The target is the Dinitrogenase iron-molybdenum cofactor biosynthesis domain-containing protein from bacteria.

Target sequence: MSNVNNFSAMCINCYEEDDVFTIGIGDDSHDPKNFIIIGRFDEDELPVNECIGFQSESTEYELTDAIRSVQLTEDKLVIVLHEDAVKMIGIREYHVVIPAAKDSKSLGKCLREVFEGSDVPLQLS

Starting minibinder sequence: FSRRFREIMALLDRIERTLAEMAKQGPRERQRLLMEHMRSPDHQIFARLPFDVVNSDLASEQKKIIRKALRRIDLTLRELDQ

A model of the two together, with the target as the first chain:
Amino acid sequence: MSNVNNFSAMCINCYEEDDVFTIGIGDDSHDPKNFIIIGRFDEDELPVNECIGFQSESTEYELTDAIRSVQLTEDKLVIVLHEDAVKMIGIREYHVVIPAAKDSKSLGKCLREVFEGSDVPLQLS
Amino acid sequence: FSRRFREIMALLDRIERTLAEMAKQGPRERQRLLMEHMRSPDHQIFARLPFDVVNSDLASEQKKIIRKALRRIDLTLRELDQ
Repeated sequence: MSNVNNFSAMCINCYEEDDVFTIGIGDDSHDPKNFIIIGRFDEDELPVNECIGFQSESTEYELTDAIRSVQLTEDKLVIVLHEDAVKMIGIREYHVVIPAAKDSKSLGKCLREVFEGSDVPLQLS
Repeated sequence: FSRRFREIMALLDRIERTLAEMAKQGPRERQRLLMEHMRSPDHQIFARLPFDVVNSDLASEQKKIIRKALRRIDLTLRELDQ
């Protein structure tokens, strides 16, 4: 019935090598039940939106151009998926609580890099 | 390179070979093999691997190499799952 996945970001990692950006978020650093991976891997002549990937505990493989919108506040990250992705995995939105001890500003910086040049609405506050 | 890195690359190489053989089959057999593969232990490890790699202590260069291989496999899976 619920098509919203709620979990707490007990682990947030961002890395960049050259122009490849990867963000990993999970409810445990060792054995997460819920996790999200958002990646940006630019390839020549590929539209920007197709260079942005989404994976989670519910995906069988990376979904490109799957993210409809992203909102980050000091204590919460909300990712809304496109209908095609919803049909594949049955989850419309990921609502991730960011504990006060986590650095949401670093996450915001990584999100800005990942979505650079895309038409995905990104709200950072 | 670390043992973990070599084990990951061996898994990804094995998956690529499996998918390449699958791609040679007709559409009905391809779909059957794809479903079987998606239930396999290799695929179960693969599906979690992006998170495991991001949170690992592998060198950034090694993570990038793995990321490229993962993306290549993901594209192949999407094509076969059509």

The structures and binding effects described here are model predictions, so experiments might show something different.

## Asn55Tyr and Arg67Gln

Would a binder carrying Asn55Tyr and Arg67Gln bind better or worse than the starting design? Neither; it is predicted to bind about as well. In the binder's third helix, Asn55 hydrogen bonds to target Asn13, while the larger tyrosine lies against Cys11, Asn13 and Gly24 and bonds to the backbone of the latter two. In the fourth helix, Gln67 trades arginine's contact with target Phe41 and salt bridge to Glu62 for a hydrogen bond to Tyr15. Gains and losses may cancel, or neither may matter much. The starting sequence remains the working design.

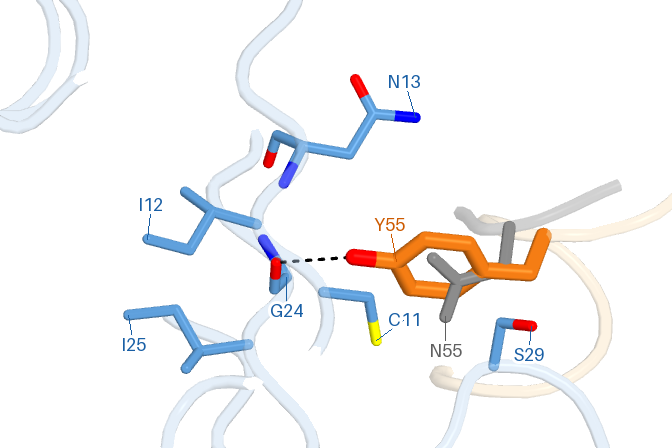
Asn55Tyr near target Cys11, Asn13 and Gly24, with the old side chain in gray, the new one in orange and target residues in blue. These views use one predicted model apiece and draw its polar contacts as dashes; the discussion ignores those that don't recur across predictions.

## Arg4Leu

Should Arg4Leu be avoided? Not necessarily; its predicted effect is neutral. Position 4 lies in the binder's first helix, where neither side chain keeps in contact with the target. A hydrogen bond appears between binder Arg48 and the backbone of target His30, but brings no evident benefit, and the replacement is not kept.

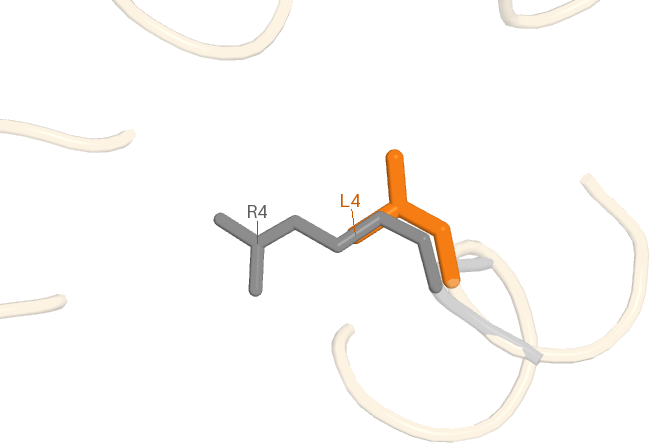
Arg4Leu, with no target residue near enough to be drawn.

## Phe51Asp and Asp74Arg

What do Phe51Asp and Asp74Arg together do to affinity for the target? They lower predicted affinity sharply. Binder Phe51, in the third helix, normally nestles among target Ile25, Gly26, Pro32, Phe35 and Ile37. Binder Asp74, in the fourth, rests against target Tyr61 and Glu62 and bonds to the Glu62 backbone.

The mutant cannot be placed reliably on the target, so its contacts are unknown. Burying a charged aspartate in a greasy pocket is a plausible cause, though the effects of the two replacements cannot be separated. Both are dropped.

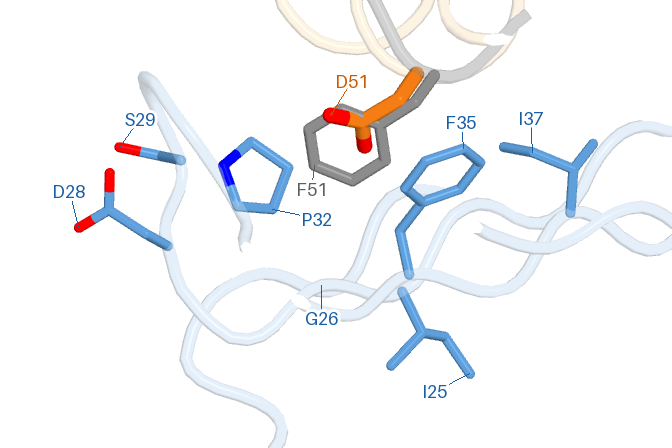
Phe51Asp, with the mutant laid onto the working design's pose, among target Ile25, Gly26, Pro32, Phe35 and Ile37.

## Ala47Lys

Would the Ala47Lys mutant bind better or worse than the working design? Far better, according to the prediction. Ala47, in the binder's third helix, only grazes target Phe35, Thr59 and Glu60. Lysine is long enough to lie along Glu60 and form a salt bridge with it, and binder Arg48 also gains a bond to the backbone of target His30. Bringing a positive charge to an acidic target loop probably accounts for the gain. Lys47 becomes part of the working design.

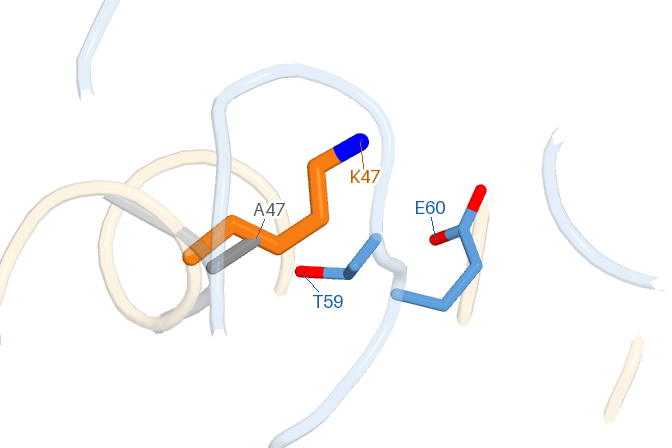
Ala47Lys beside target Thr59 and Glu60.

## Lys68Met and Leu77Tyr

Should the pairing of Lys68Met and Leu77Tyr be avoided? Not necessarily; modelled binding hardly moves. Both positions are in the binder's fourth helix and both keep their partners, with Met68 on target Phe41 and Tyr77 on target Tyr61. Binder His43 settles against target Glu60, while binder Asp74 loses its contact with Tyr61. The new side chains seem to do much the same job as the old, and neither is adopted.

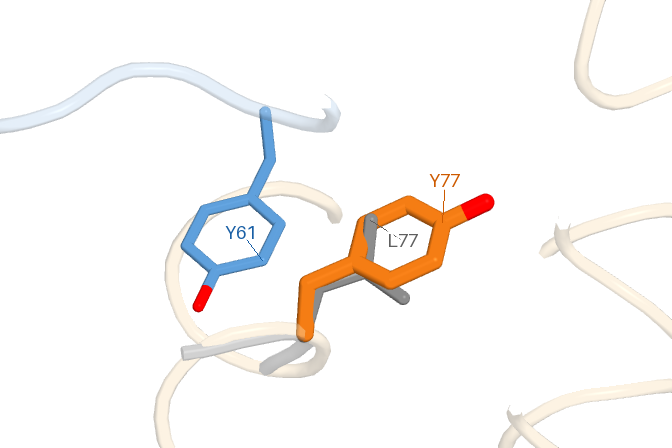
Leu77Tyr beside target Tyr61.

## Arg78Ser

What does Arg78Ser do to affinity? It leaves predicted affinity essentially unchanged. Arg78, late in the binder's fourth helix, leans on target Tyr61 and hydrogen bonds to Thr64. Serine still touches Tyr61 but loses the bond, which therefore appears dispensable. The working design retains arginine.

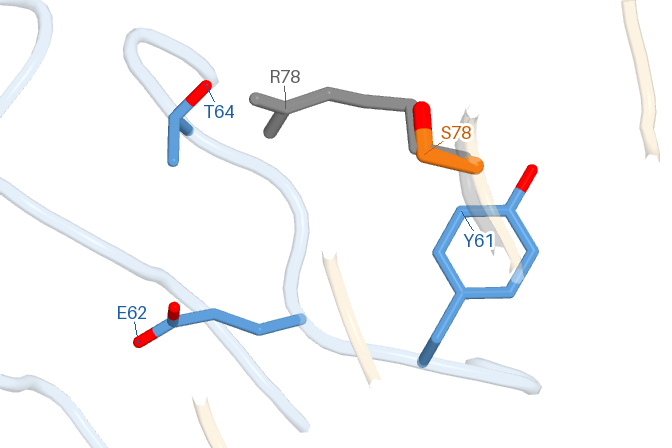
Arg78Ser near target Tyr61, Glu62 and Thr64.

## Lys64Asn

Would the Lys64Asn mutant bind more or less tightly than the working design? Neither; computed binding is about the same. From the fourth helix, binder Lys64 touches target Glu17 and Asp18, forms a salt bridge with Asp18 and makes a backbone hydrogen bond to Tyr15. Asparagine stays against Glu17 and hydrogen bonds to Asp18, suggesting that a neutral polar group is enough here. The replacement is not carried forward.

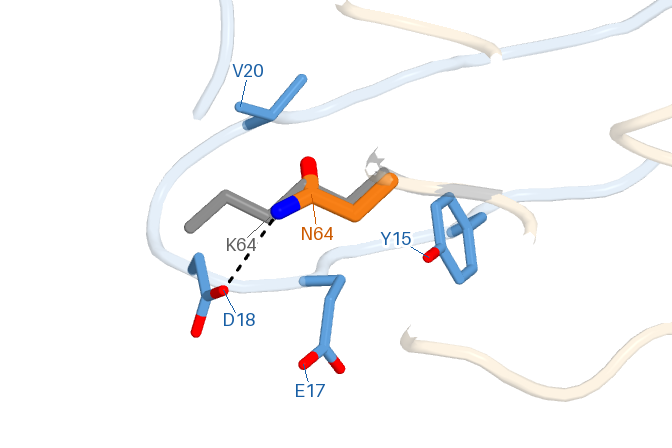
Lys64Asn near target Tyr15, Glu17, Asp18 and Val20.

## Arg67Ser

Is Arg67Ser a replacement to avoid? Not necessarily; it is predicted to be neutral. In the working design, Arg67 reaches from the fourth helix to hydrogen bond with target Thr22, whereas the short serine only brushes target Val20. The arginine seems to contribute little on balance, but with nothing gained by removing it, it stays.

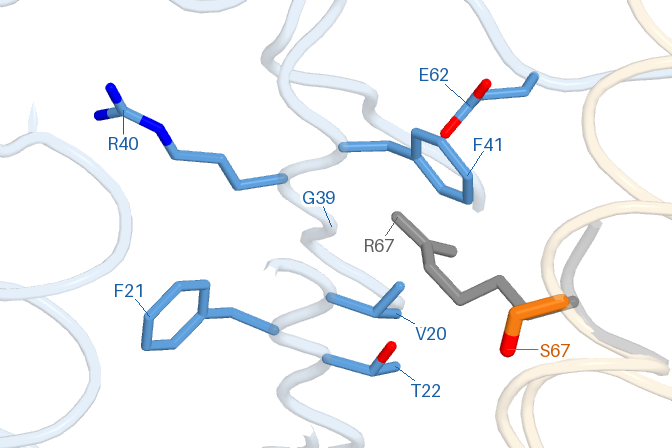
Arg67Ser near target Val20, Thr22, Phe41 and Glu62.

## Lys47His and Arg67His

What happens to affinity with both Lys47His and Arg67His? In the model, it stays about level. Binder His47 gives up the salt bridge to target Glu60, instead touching Phe35 and Glu57 and bonding to the backbone of Ser56 and Thr59. Binder His67 exchanges a hydrogen bond to target Thr22 for packing against Tyr15, Thr22 and Phe41.

Other contacts shift too: binder Ser60 gains a bond to target Glu17, and binder Arg71 loses its salt bridge to target Glu43. This mutant alone cannot distinguish two harmless replacements from two that offset each other. Neither is kept.

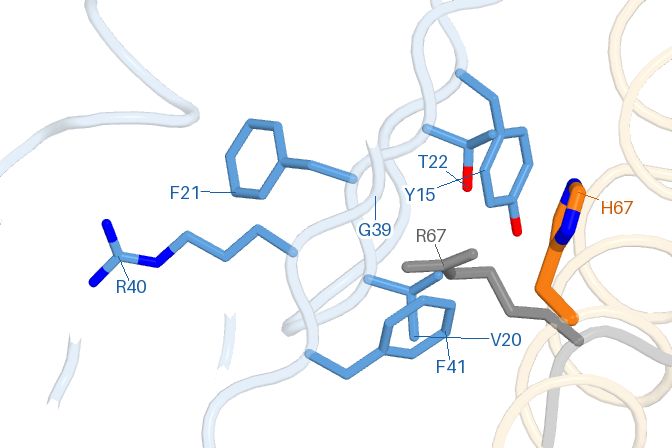
Arg67His near target Tyr15, Thr22 and Phe41.

## Asp74Glu and Leu77Ile

Would a mutant with Asp74Glu and Leu77Ile bind better or worse than the working design? Much worse, the model predicts. In the fourth helix, the longer Glu74 bonds to target Gln55 but loses aspartate's fit against Tyr61 and Glu62, including the backbone hydrogen bond, while remaining near the negative charge of Glu62. Binder Ile77 still touches target Tyr61, though binder Asp81 no longer rests against it. Together the replacements appear to loosen the hold on this loop, and both are discarded.

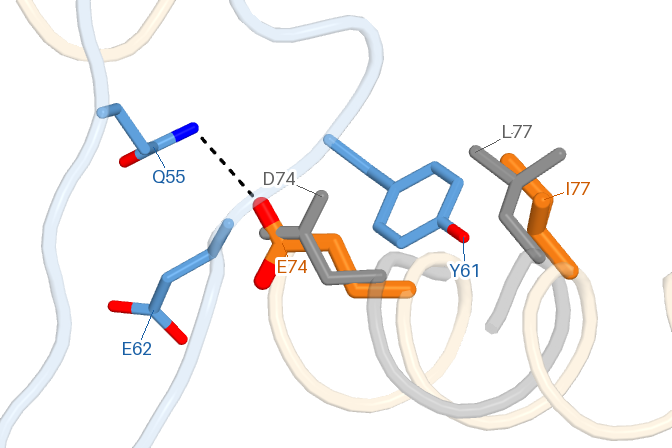
Asp74Glu and Leu77Ile near target Gln55, Tyr61 and Glu62.

## Pro50Ser

Should Pro50Ser be avoided? Not necessarily; expected binding is much the same. Pro50, in the binder's third helix, sits against target Ile37 and Gln55. Serine keeps the Ile37 contact and hydrogen bonds to Gln55, apparently an even exchange. Proline remains in the working design.

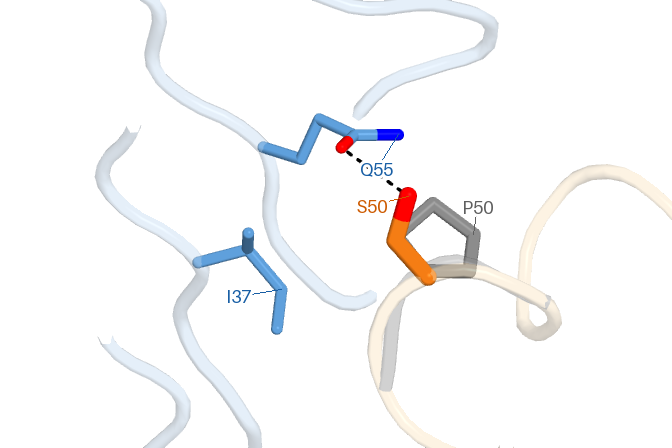
Pro50Ser beside target Ile37 and Gln55.

## Arg71Ser and Asp81Met

What do Arg71Ser and Asp81Met do to affinity? They are predicted to lower it greatly. Arg71, in the binder's fourth helix, lies against target Phe41 and forms salt bridges with Glu43 and Glu62, while serine makes no lasting contact. Farther along, Met81 touches target Tyr61 but lacks aspartate's hydrogen bond to it. Binder Met38 and Lys68 also lose contact with target Tyr61 and Phe41, respectively. Lost polar interactions at either replaced position could contribute, and the pair is rejected.

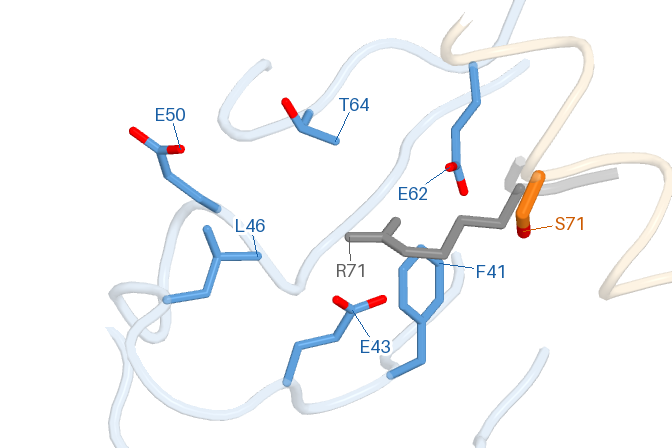
Arg71Ser near target Phe41, Glu43, Glu50 and Glu62.

## Ser60Thr and Arg71Glu

Would the mutant carrying Ser60Thr and Arg71Glu bind better or worse? It is predicted to bind worse than the working design. Thr60, in the binder's fourth helix, loses serine's backbone hydrogen bond to target Tyr15 and only skims Glu17. Binder Glu71 finds no stable partner where arginine engaged target Phe41, Glu43 and Glu62. Binder Val54 and Lys63 also lose packing, although Arg67 gains a salt bridge to target Glu17.

Both mutants lacking Arg71 fare poorly, which suggests that this acidic patch favors a positive side chain, though neither isolates the position. The working design is unchanged.

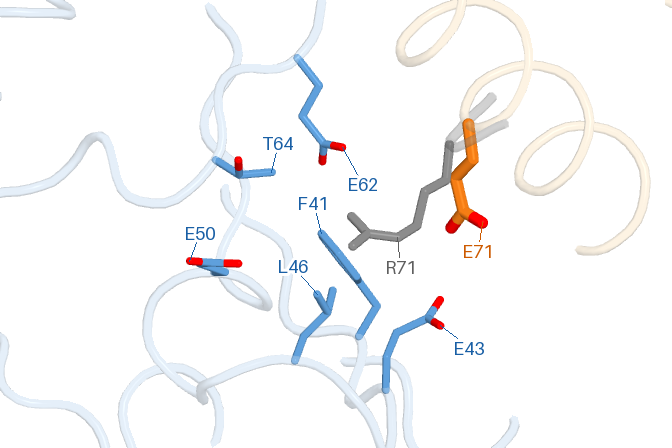
Arg71Glu near target Phe41, Glu43, Glu50 and Glu62.

## Met38Lys and Lys47His

Should Met38Lys with Lys47His be avoided? Yes, predicted binding drops steeply. Met38, in the binder's second helix, lies across target Glu60 and Tyr61; lysine there forms a salt bridge with Glu60 but leaves Tyr61. Binder His47 turns from Glu60 to target Glu57 and the Thr59 backbone, and binder His43 loses its hydrogen bonds to Glu60. A salt bridge from position 38 does not seem to make up for the disrupted arrangement, and neither replacement is retained.

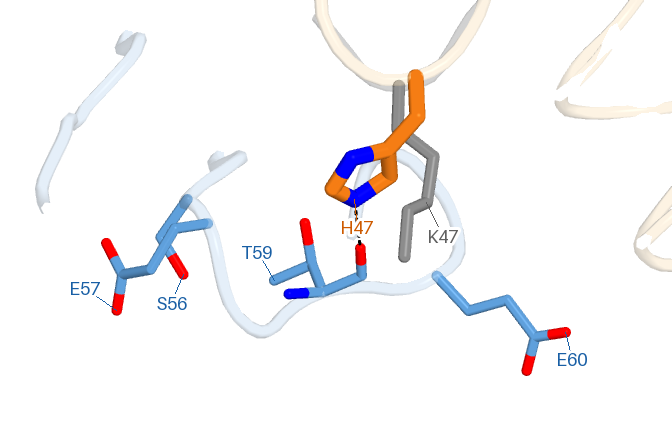
Lys47His near target Ser56, Glu57, Thr59 and Glu60.

## Asp81Ile

How does Asp81Ile affect affinity for the target? It lowers the computed affinity. Near the end of the binder's fourth helix, Asp81 both touches target Tyr61 and hydrogen bonds to it. Isoleucine preserves only the packing. Binder Met38 also loses Tyr61, and binder His43 loses its bond to the backbone of target Glu60, so the aspartate may help seat this whole loop. Asp81 stays.

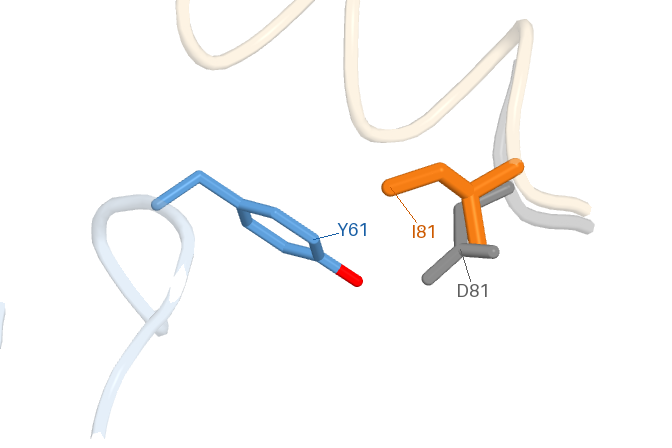
Asp81Ile beside target Tyr61.

## Lys47His

Would a mutant with Lys47His alone bind better or worse than the working design? Far worse, by prediction. Histidine touches target Glu57 and bonds to the backbone of Glu57 and Thr59, but this shorter, mostly uncharged side chain loses lysine's packing and salt bridge with Glu60. That loss is the likely cause, and Lys47 is retained.

The same replacement is tolerated alongside Arg67His, so binder His67 appears to compensate, perhaps through its packing on target Tyr15, Thr22 and Phe41.

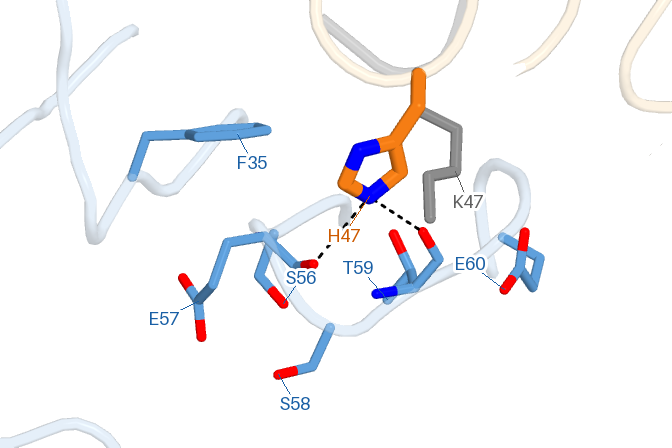
Lys47His near target Phe35, Glu57, Thr59 and Glu60.

## Asp81Tyr

Should Asp81Tyr be avoided? Yes, modelled binding falls. The new ring touches target Tyr61 but, despite its hydroxyl, does not reproduce aspartate's hydrogen bond. As with isoleucine, binder Met38 loses Tyr61 and binder His43 loses its bond to the target Glu60 backbone. The repeated pattern suggests that packing alone is insufficient at position 81, and the working design keeps aspartate.

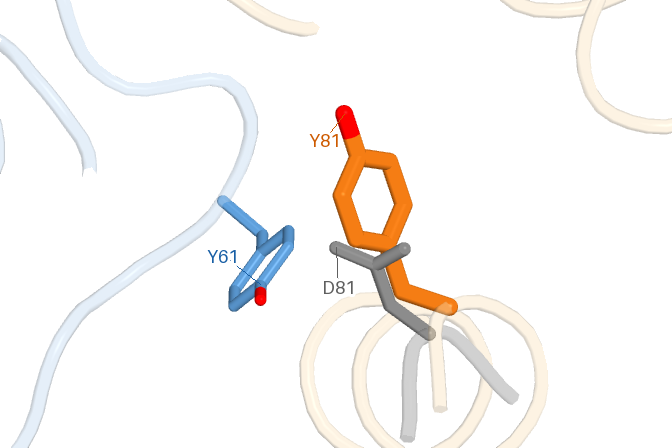
Asp81Tyr beside target Tyr61.

## Leu77Ile

What does Leu77Ile on its own do to affinity? It reduces predicted affinity. Both side chains rest on target Tyr61, so the contacts do not explain the difference. Isoleucine branches next to the backbone and may suit this helical site less well than leucine or the tyrosine tolerated earlier. The drop is smaller than when Asp74Glu accompanies it, implying that glutamate adds a penalty in that pair. Leu77 stays.

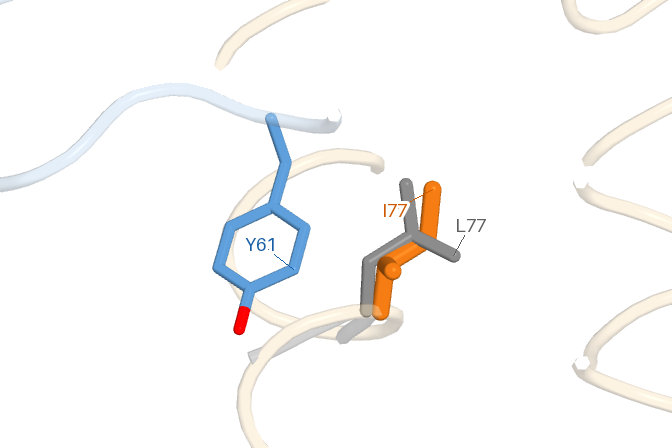
Leu77Ile beside target Tyr61.

## Phe51Tyr and Asp74Ser

Would a mutant with Phe51Tyr and Asp74Ser bind better or worse than the working design? Better, the model predicts. Binder Tyr51 keeps an aromatic ring against target Gly26, Pro32, Phe35 and Ile37, giving up Cys11 and Ile25 but adding a hydrogen bond to the Asp28 backbone. Binder Ser74 preserves the fit against target Tyr61 and Glu62, including the backbone bond, without placing a negative charge beside Glu62.

Elsewhere, binder Phe46 comes to rest on target Tyr61, and binder Arg71 gains a bond to the backbone of target Gly39 while losing its salt bridge to Glu43. The tyrosine's hydrogen bond, relief of repulsion at position 74, or both could underlie the gain. Both replacements enter the working design.

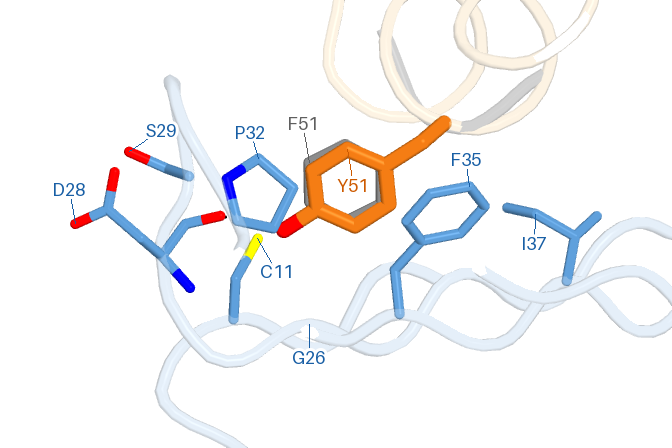
Phe51Tyr among target Gly26, Asp28, Pro32, Phe35 and Ile37.

## What the target asks of a binder

The best design overall carries Ala47Lys, Phe51Tyr and Asp74Ser. It has a confidently modelled interface and is predicted to bind far better than the starting design.

Final sequence: FSRRFREIMALLDRIERTLAEMAKQGPRERQRLLMEHMRSPDHQIFKRLPYDVVNSDLASEQKKIIRKALRRISLTLRELDQ

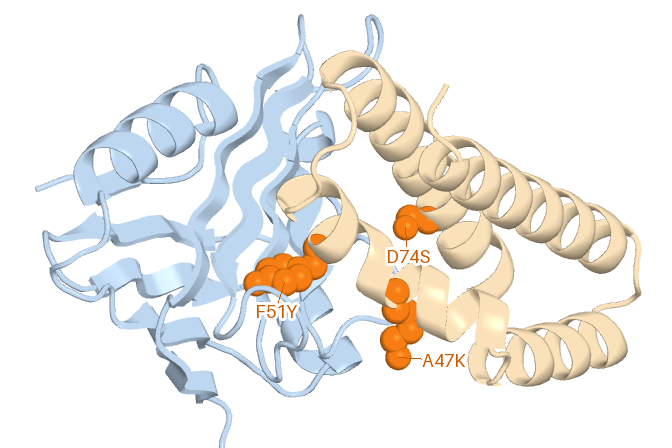
The whole final complex, with the target in pale blue, the binder in pale orange and side chains that differ from the start as orange spheres.

The predictions favor a close hold on the target loop containing Glu60, Tyr61 and Glu62. On the binder, that means a long, positive lysine at 47 to meet Glu60, supported by Met38 and His43, with leucine at 77 and a hydrogen-bonding aspartate at 81 against Tyr61. Paired replacements, whose individual effects are less certain, also point to an aromatic ring at 51 for the hydrophobic pocket, a small neutral polar residue at 74, and arginine at 71 beside target Phe41 and Glu62.

Binder positions 4, 50, 64, 67 and 78 tolerate the replacements tried, as do 55 and 68 within pairs. The predictions disfavor histidine at 47 without His67, isoleucine at 77, and isoleucine or tyrosine at 81. On the evidence of pairs, they also caution against an acidic residue at 51, a long charged side chain at 74 and removal of the positive charge at 71.